A minibinder against an archaeal 4VR domain protein

An arginine stood out on the target's helical surface, hydrogen bonding to the backbone of the binder as it passed. It belonged to an archaeal 4-vinyl reductase (4VR) domain-containing protein, and its partner was a 64-residue minibinder. All structures here were predictions, and every verdict on binding was computed from their interfaces rather than measured.

The target sequence was: MESVRSYEMGYIALIAGLLDILEEANGVEVTEDMMYLNGRRRGEHIGKKLGADKDPHTAISEFITYVKPYFEIEVIKESNTRNGYVAQIHVNKCMIKEMCRNRGISIKNPLCRSTRGFIEGALAFMTGMQVAEYTSLVNWEKCQGSVEFKRKRDILGFLR

The starting binder was: MTIDEVRKIYKKLIKDNGFDNSDFPIDADNFTEDDLIDIADDDDVPYAMAQLAQVLLLLLKSSN

Structure prediction before any mutation:
Amino acid sequence: MESVRSYEMGYIALIAGLLDILEEANGVEVTEDMMYLNGRRRGEHIGKKLGADKDPHTAISEFITYVKPYFEIEVIKESNTRNGYVAQIHVNKCMIKEMCRNRGISIKNPLCRSTRGFIEGALAFMTGMQVAEYTSLVNWEKCQGSVEFKRKRDILGFLR
Amino acid sequence: MTIDEVRKIYKKLIKDNGFDNSDFPIDADNFTEDDLIDIADDDDVPYAMAQLAQVLLLLLKSSN
Repeated sequence: MESVRSYEMGYIALIAGLLDILEEANGVEVTEDMMYLNGRRRGEHIGKKLGADKDPHTAISEFITYVKPYFEIEVIKESNTRNGYVAQIHVNKCMIKEMCRNRGISIKNPLCRSTRGFIEGALAFMTGMQVAEYTSLVNWEKCQGSVEFKRKRDILGFLR
Repeated sequence: MTIDEVRKIYKKLIKDNGFDNSDFPIDADNFTEDDLIDIADDDDVPYAMAQLAQVLLLLLKSSN
């Protein structure tokens, strides 16, 4: 009857309405930047909960387990790179896309910027690396893209 | 915006979407800025609830 997902959909519907007001006041670009920062702050809080000093594979695995109620993230391929790590991903059953579909709202909206910030913030905290998430819409059921991890450089430019 | 203005907007959105204020932990009649900050930073609340608190805080900071 009732469910956590049903309540989450209610929250997202209210957020969408509030974002219309913010966009009207500040413009879309500023609102998207604000939502990215909100997401990043939340991601850093969750990264602290999950723990620091993790390699990218472990961090991704633990993060995916944590977010499963909201987003189903599938790792397609992982590889080491010259100064870091890359994971290719599919994001399935996104709660935001489900709400947008149900309410006839554009899937390109500031809420996805919050999700990007959340992923980047959590994984950056957990690994101590610079993290960039790049995801694009494939269809209503799936987004695909990558999460790129880069080691931070010290003052003298040495990779860690 | 003032807190009374933000409460009115949030309350109207709840009604317009077919919900009751009692359906949500963030109480449209009584929430404070400190309540929103606490929710936004609480590691144990649902993702979308924390995000709602963050967006309400953005409205409070808006000069419009």

That arginine, Arg42, lay in a polar stretch of the target with Arg41, His45 and Lys49, opposite an aspartate-rich segment of the binder. The binder's third helix covered greasier ground, including the target's Tyr11, Leu14, Ile15 and Leu18, with its first helix and the following loop alongside. Each mutant was made from the working design, the best binder so far, and compared with it.

Asp42→Ile, in the loop before the binder's third helix, reduced predicted binding. The backbone at this position still bonded to the target's Arg42, but the binder's Ala40 no longer did, and contacts with the target's Phe71 and Ile15 disappeared. A branched, greasy residue probably suited this loop less well than an acid near so much positive charge.

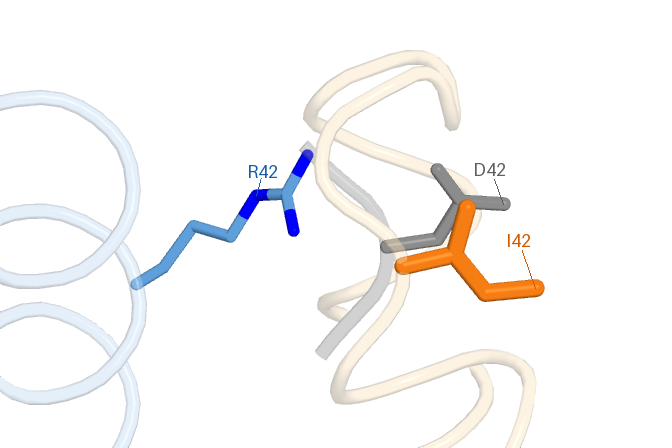
Asp42→Ile beside the target's Arg42, with the old side chain in gray, the new one in orange and target residues in blue. These views use one predicted model apiece and draw its polar contacts as dashes; the text follows the consensus of the predictions, so the two can differ.

Ala48→Thr, early in the third helix, made a poorer predicted binder. Alanine had rested against the target's Glu8 and Tyr11, bonding to Glu8 through its backbone. Threonine also reached the target's Ile12, but that bond was lost, as was the one from the binder's Gln54 to the target's Asn38. The extra bulk may have nudged the helix out of place.

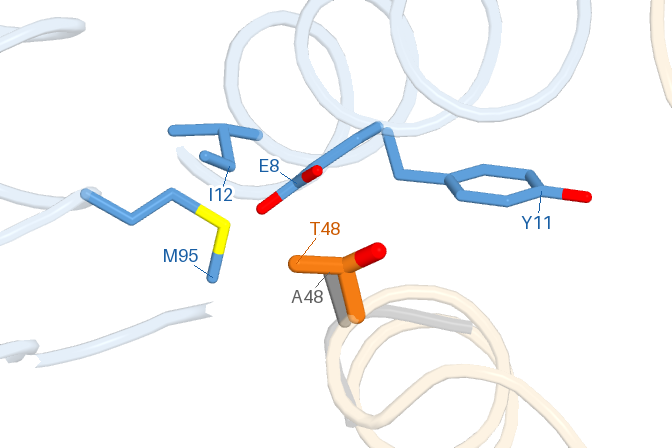
Ala48→Thr with the target's Glu8, Tyr11, Ile12 and Met95.

With Phe24→Glu, in the loop after the binder's first helix, predicted binding was reduced. The ring had covered the target's Gly10, Tyr11 and Leu14, whereas glutamate found no lasting partner. Glycine leaves room for a flat ring to lie close to a helix, and a charged group was presumably a poor substitute there.

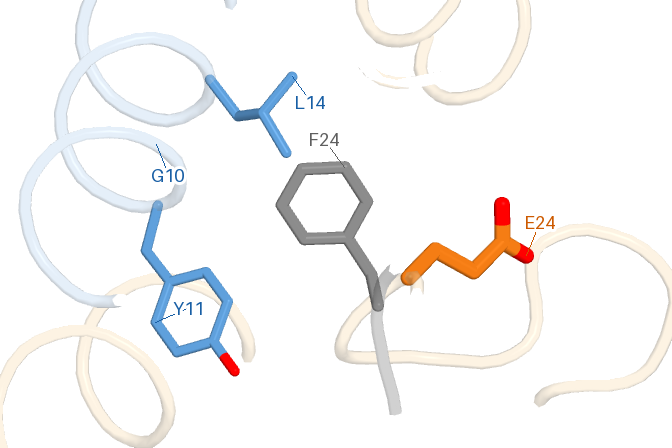
Phe24→Glu with the target's Gly10, Tyr11 and Leu14.

Asp44→Asn left predicted binding essentially unchanged. This loop residue traded a salt bridge with the target's Lys49 for a hydrogen bond to the same lysine, suggesting that a polar partner sufficed without the charge. The working design kept its aspartate.

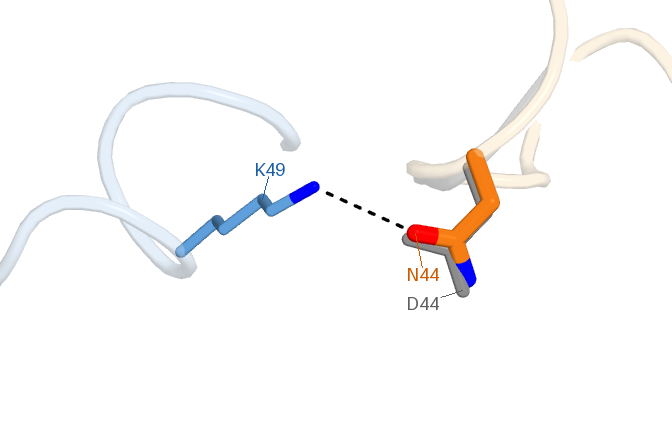
Asp44→Asn beside the target's Lys49.

Leu56→Tyr, in the third helix, gave a much poorer predicted binder. Both residues touched the target's Leu18, but in the mutant the binder's Pro25 parted from the target's Tyr11, and its Leu58 from the target's Leu22. Losses so far apart suggested that the larger ring disturbed how the binder sat.

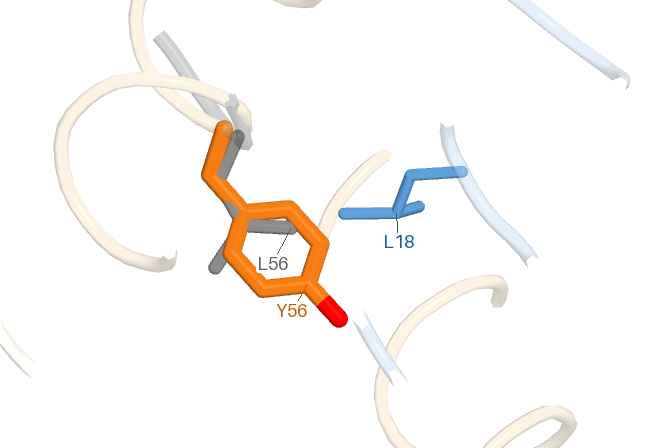
Leu56→Tyr beside the target's Leu18.

Asp43→Pro improved predicted binding. Aspartate had offered a backbone hydrogen bond to the target's Lys49; proline gave this up and instead nestled against both His45 and Lys49. Its ring restricts the backbone, so it may have steadied the loop in a shape that fitted the target. This mutant became the working design.

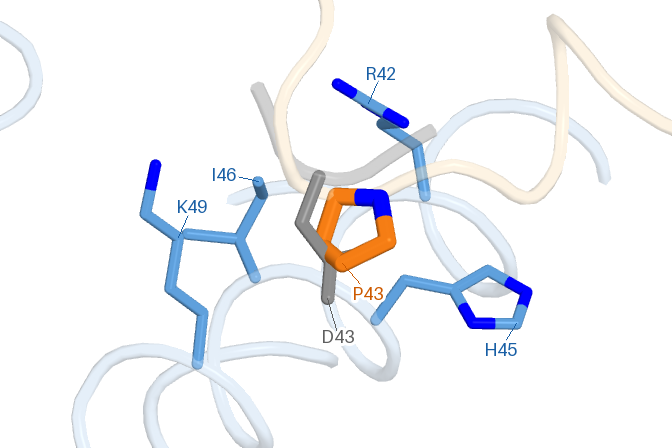
Asp43→Pro with the target's Arg42, His45, Ile46 and Lys49.

Predicted binding was reduced by Gln54→Ser, in the third helix. Glutamine had lain along the target's Asn38 and hydrogen bonded to its backbone. Serine kept the contact but lost the bond, probably for lack of reach. The binder's Tyr47 also lost a backbone bond to the target's Tyr70, and its Gln51 left the target's Ile15.

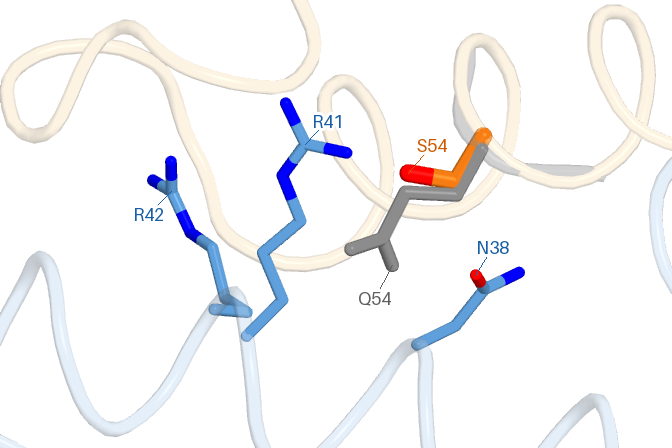
Gln54→Ser with the target's Asn38, Arg41 and Arg42.

Leu52→Phe, in the middle of the third helix, produced a better predicted binder. Leucine had met the target's Tyr11, Leu14 and Ile15, and phenylalanine held these while extending to Leu18. Some contacts elsewhere lapsed, but the binder's Tyr10 gained a hydrogen bond to the target's Tyr11 and, like its Phe19, settled against Leu14. The ring seemed to fill this hydrophobic patch more completely. Phe52 joined Pro43 in the working design.

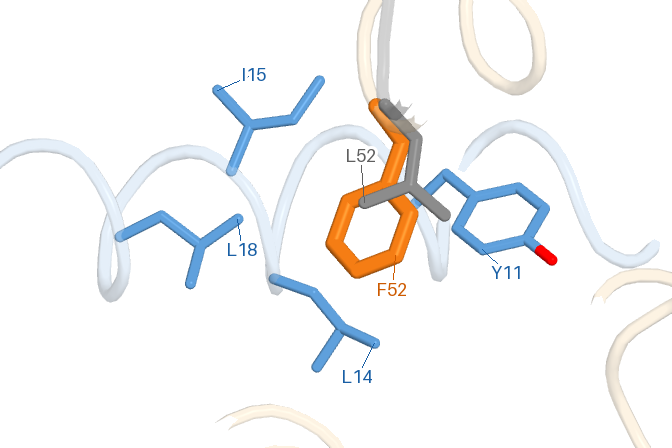
Leu52→Phe with the target's Tyr11, Leu14, Ile15 and Leu18.

Pro25→Glu reduced predicted binding. This loop proline had leaned on the target's Tyr7 and Tyr11, and glutamate replaced that packing with only a backbone bond to Tyr11. The binder's Tyr10 lost its bond to Tyr11, and its Pro46 and Met49 drew away from Tyr7. The aromatic pair appeared to prefer a compact, nonpolar neighbor.

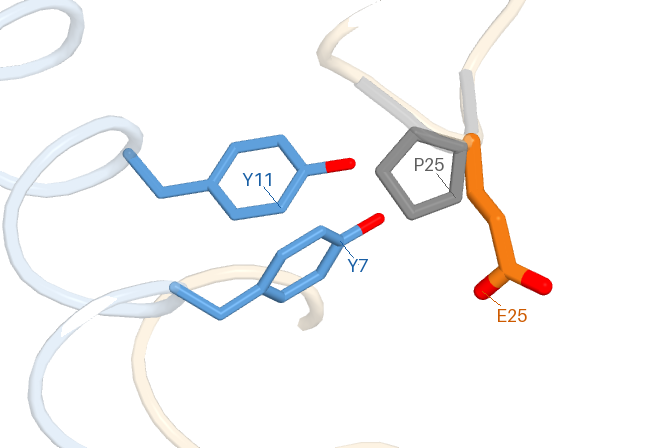
Pro25→Glu beside the target's Tyr7 and Tyr11.

After Val55→Thr, in the third helix, predicted binding was about the same. Threonine stayed against the target's Leu18 but let go of Met35. Its shape is close to valine's, which may explain why the hydroxyl was tolerated. Valine was retained.

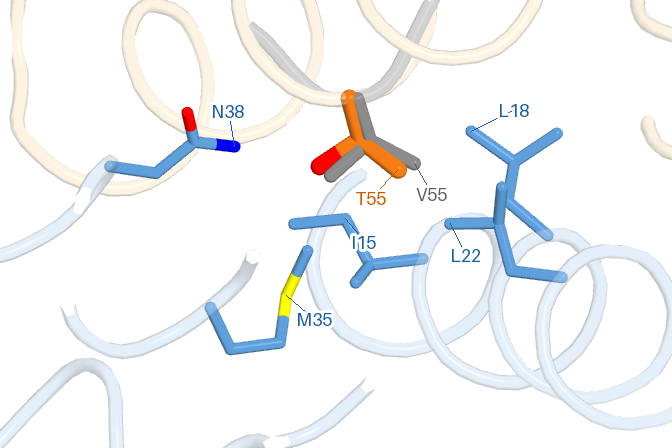
Val55→Thr with the target's Ile15, Leu18, Leu22, Met35 and Asn38.

Phe19→Trp, in the loop after the first helix, was neither a better nor a poorer predicted binder. Tryptophan covered the target's Gly10 and Leu14 as phenylalanine had, amid small gains and losses elsewhere. Either aromatic ring apparently served, and phenylalanine stayed.

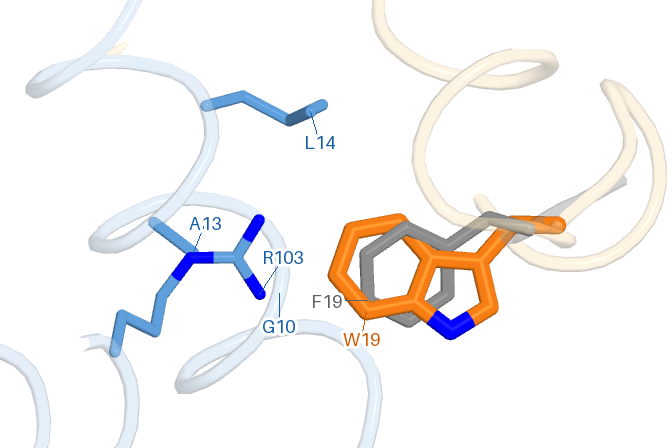
Phe19→Trp with the target's Gly10, Ala13, Leu14 and Arg103.

Tyr47→Ser, at the start of the third helix, left predicted binding roughly unchanged. Tyrosine had sat among the target's Tyr70, Phe71 and Phe118. Serine lost Phe71 but formed hydrogen bonds to the target's Arg42 and Tyr66, along with a backbone bond to Tyr70. The polar gains may have offset the missing ring. The mutation was not carried forward.

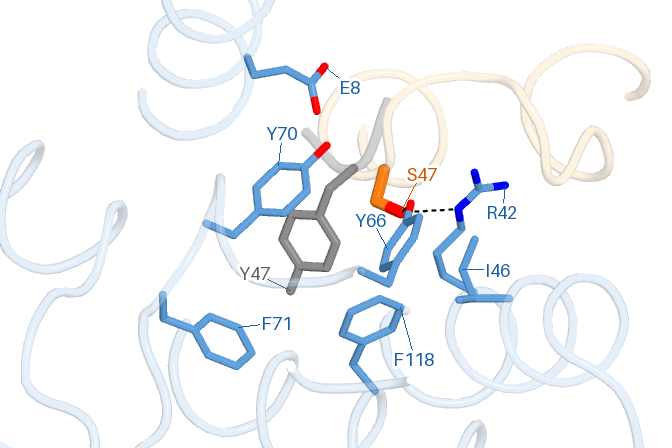
Tyr47→Ser with the target's Glu8, Arg42, Tyr66, Tyr70, Phe71 and Phe118.

With Pro25→Asp, predicted binding was sharply reduced. Aspartate hydrogen bonded to the target's Tyr7 and, through its backbone, to Tyr11, yet lacked proline's packing against them. The binder's Tyr10 again lost its bond to Tyr11, and its Phe24 slipped off Tyr7. As with glutamate, polar bonds seemed unable to replace the proline ring, though the contacts did not show clearly why the shorter acid cost more.

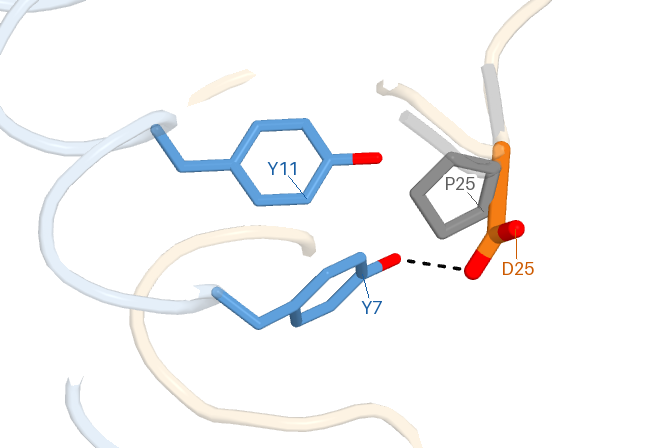
Pro25→Asp beside the target's Tyr7 and Tyr11.

Phe19→Val was a far poorer predicted binder. Valine still touched the target's Gly10 and Leu14, but the binder's Tyr10 lost its hydrogen bond to Tyr11 and its contact with Leu14, and its Phe24 left the target's Tyr7. Since tryptophan had been tolerated, a large ring here probably supported the surrounding aromatic residues in a way valine could not.

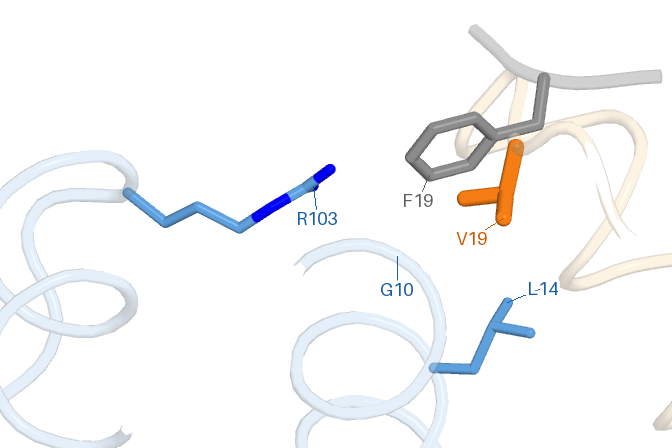
Phe19→Val with the target's Gly10, Leu14 and Arg103.

Met49→Gln, in the third helix, made little difference to predicted binding. Glutamine preserved both the packing against the target's Tyr7 and Tyr11 and the backbone bond to Glu8. A flexible chain of similar length seemed enough, and methionine remained in place.

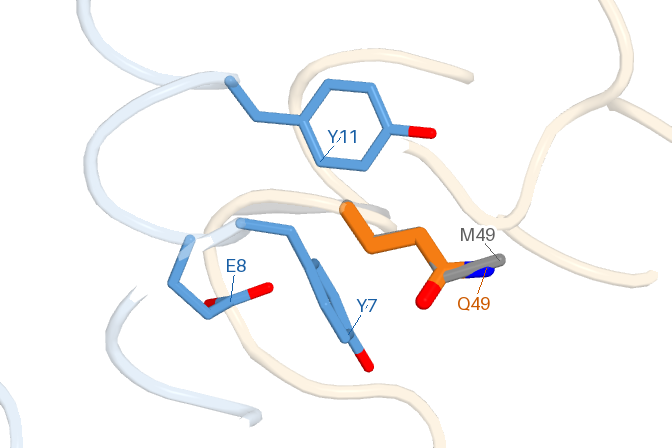
Met49→Gln with the target's Tyr7, Glu8 and Tyr11.

Pro43→Leu reduced predicted binding. Leucine lay against the target's His45 and Lys49 just as proline had, and even restored the backbone bond to Lys49. Downstream, however, the binder's Tyr47, Ala48 and Met49 all lost their backbone bonds to the target's Glu8. With both aspartate and leucine behind proline, its advantage probably came from shaping the entry into the third helix more than from being nonpolar.

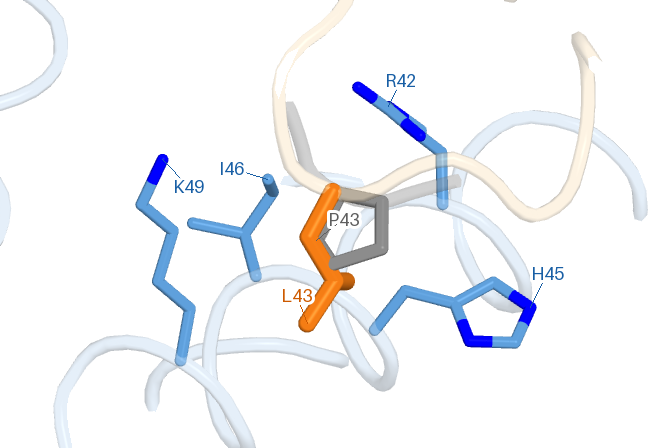
Pro43→Leu with the target's Arg42, His45, Ile46 and Lys49.

Predicted binding was effectively unchanged by Leu13→Thr, in the first helix. Threonine kept the target's Leu18 and exchanged Gly17 for Leu14. The binder's Ile9 left the target's Ile21, while its Val55 and Leu59 picked up Ile15 and Leu18, so the shifts may have balanced out. Leucine was kept.

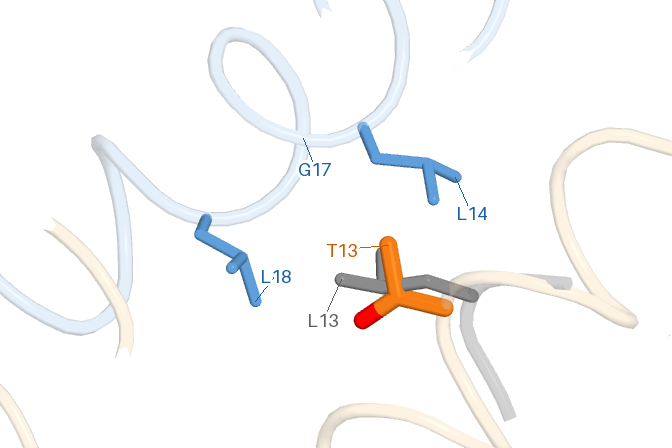
Leu13→Thr with the target's Leu14, Gly17 and Leu18.

The best design overall was therefore Asp43→Pro + Leu52→Phe, a much better predicted binder than the start, with a confidently modelled interface.

Its sequence was: MTIDEVRKIYKKLIKDNGFDNSDFPIDADNFTEDDLIDIADDPDVPYAMAQFAQVLLLLLKSSN

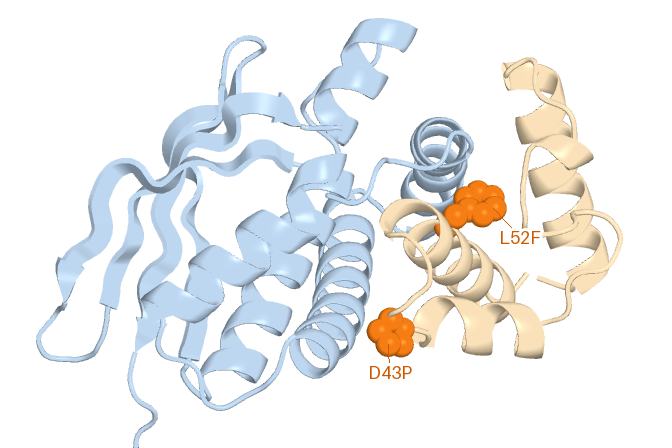
The final complex, with the target in pale blue, the binder in pale orange and the side chains that differ from the start as orange spheres.

What the predictions favored for this target was, above all, close nonpolar cover for the helix bearing its Tyr7, Gly10, Tyr11, Leu14, Ile15 and Leu18. On the binder, that meant phenylalanine at 52 and 24, a large aromatic at 19 and proline at 25, with a small alanine at 48 and leucine at 56. On the polar side, they favored aspartate at 42, proline at 43 and an acid or amide at 44, facing the target's Arg42, His45 and Lys49, together with a glutamine at 54 long enough to bond to the backbone of the target's Asn38.

Binder positions 13, 47, 49 and 55 each accepted the polar replacement tried. The changes to avoid, by these predictions, were acids at 24 or 25, a small side chain at 19 or 54, extra bulk at 48 or 56, and branched hydrophobic residues at 42 or 43.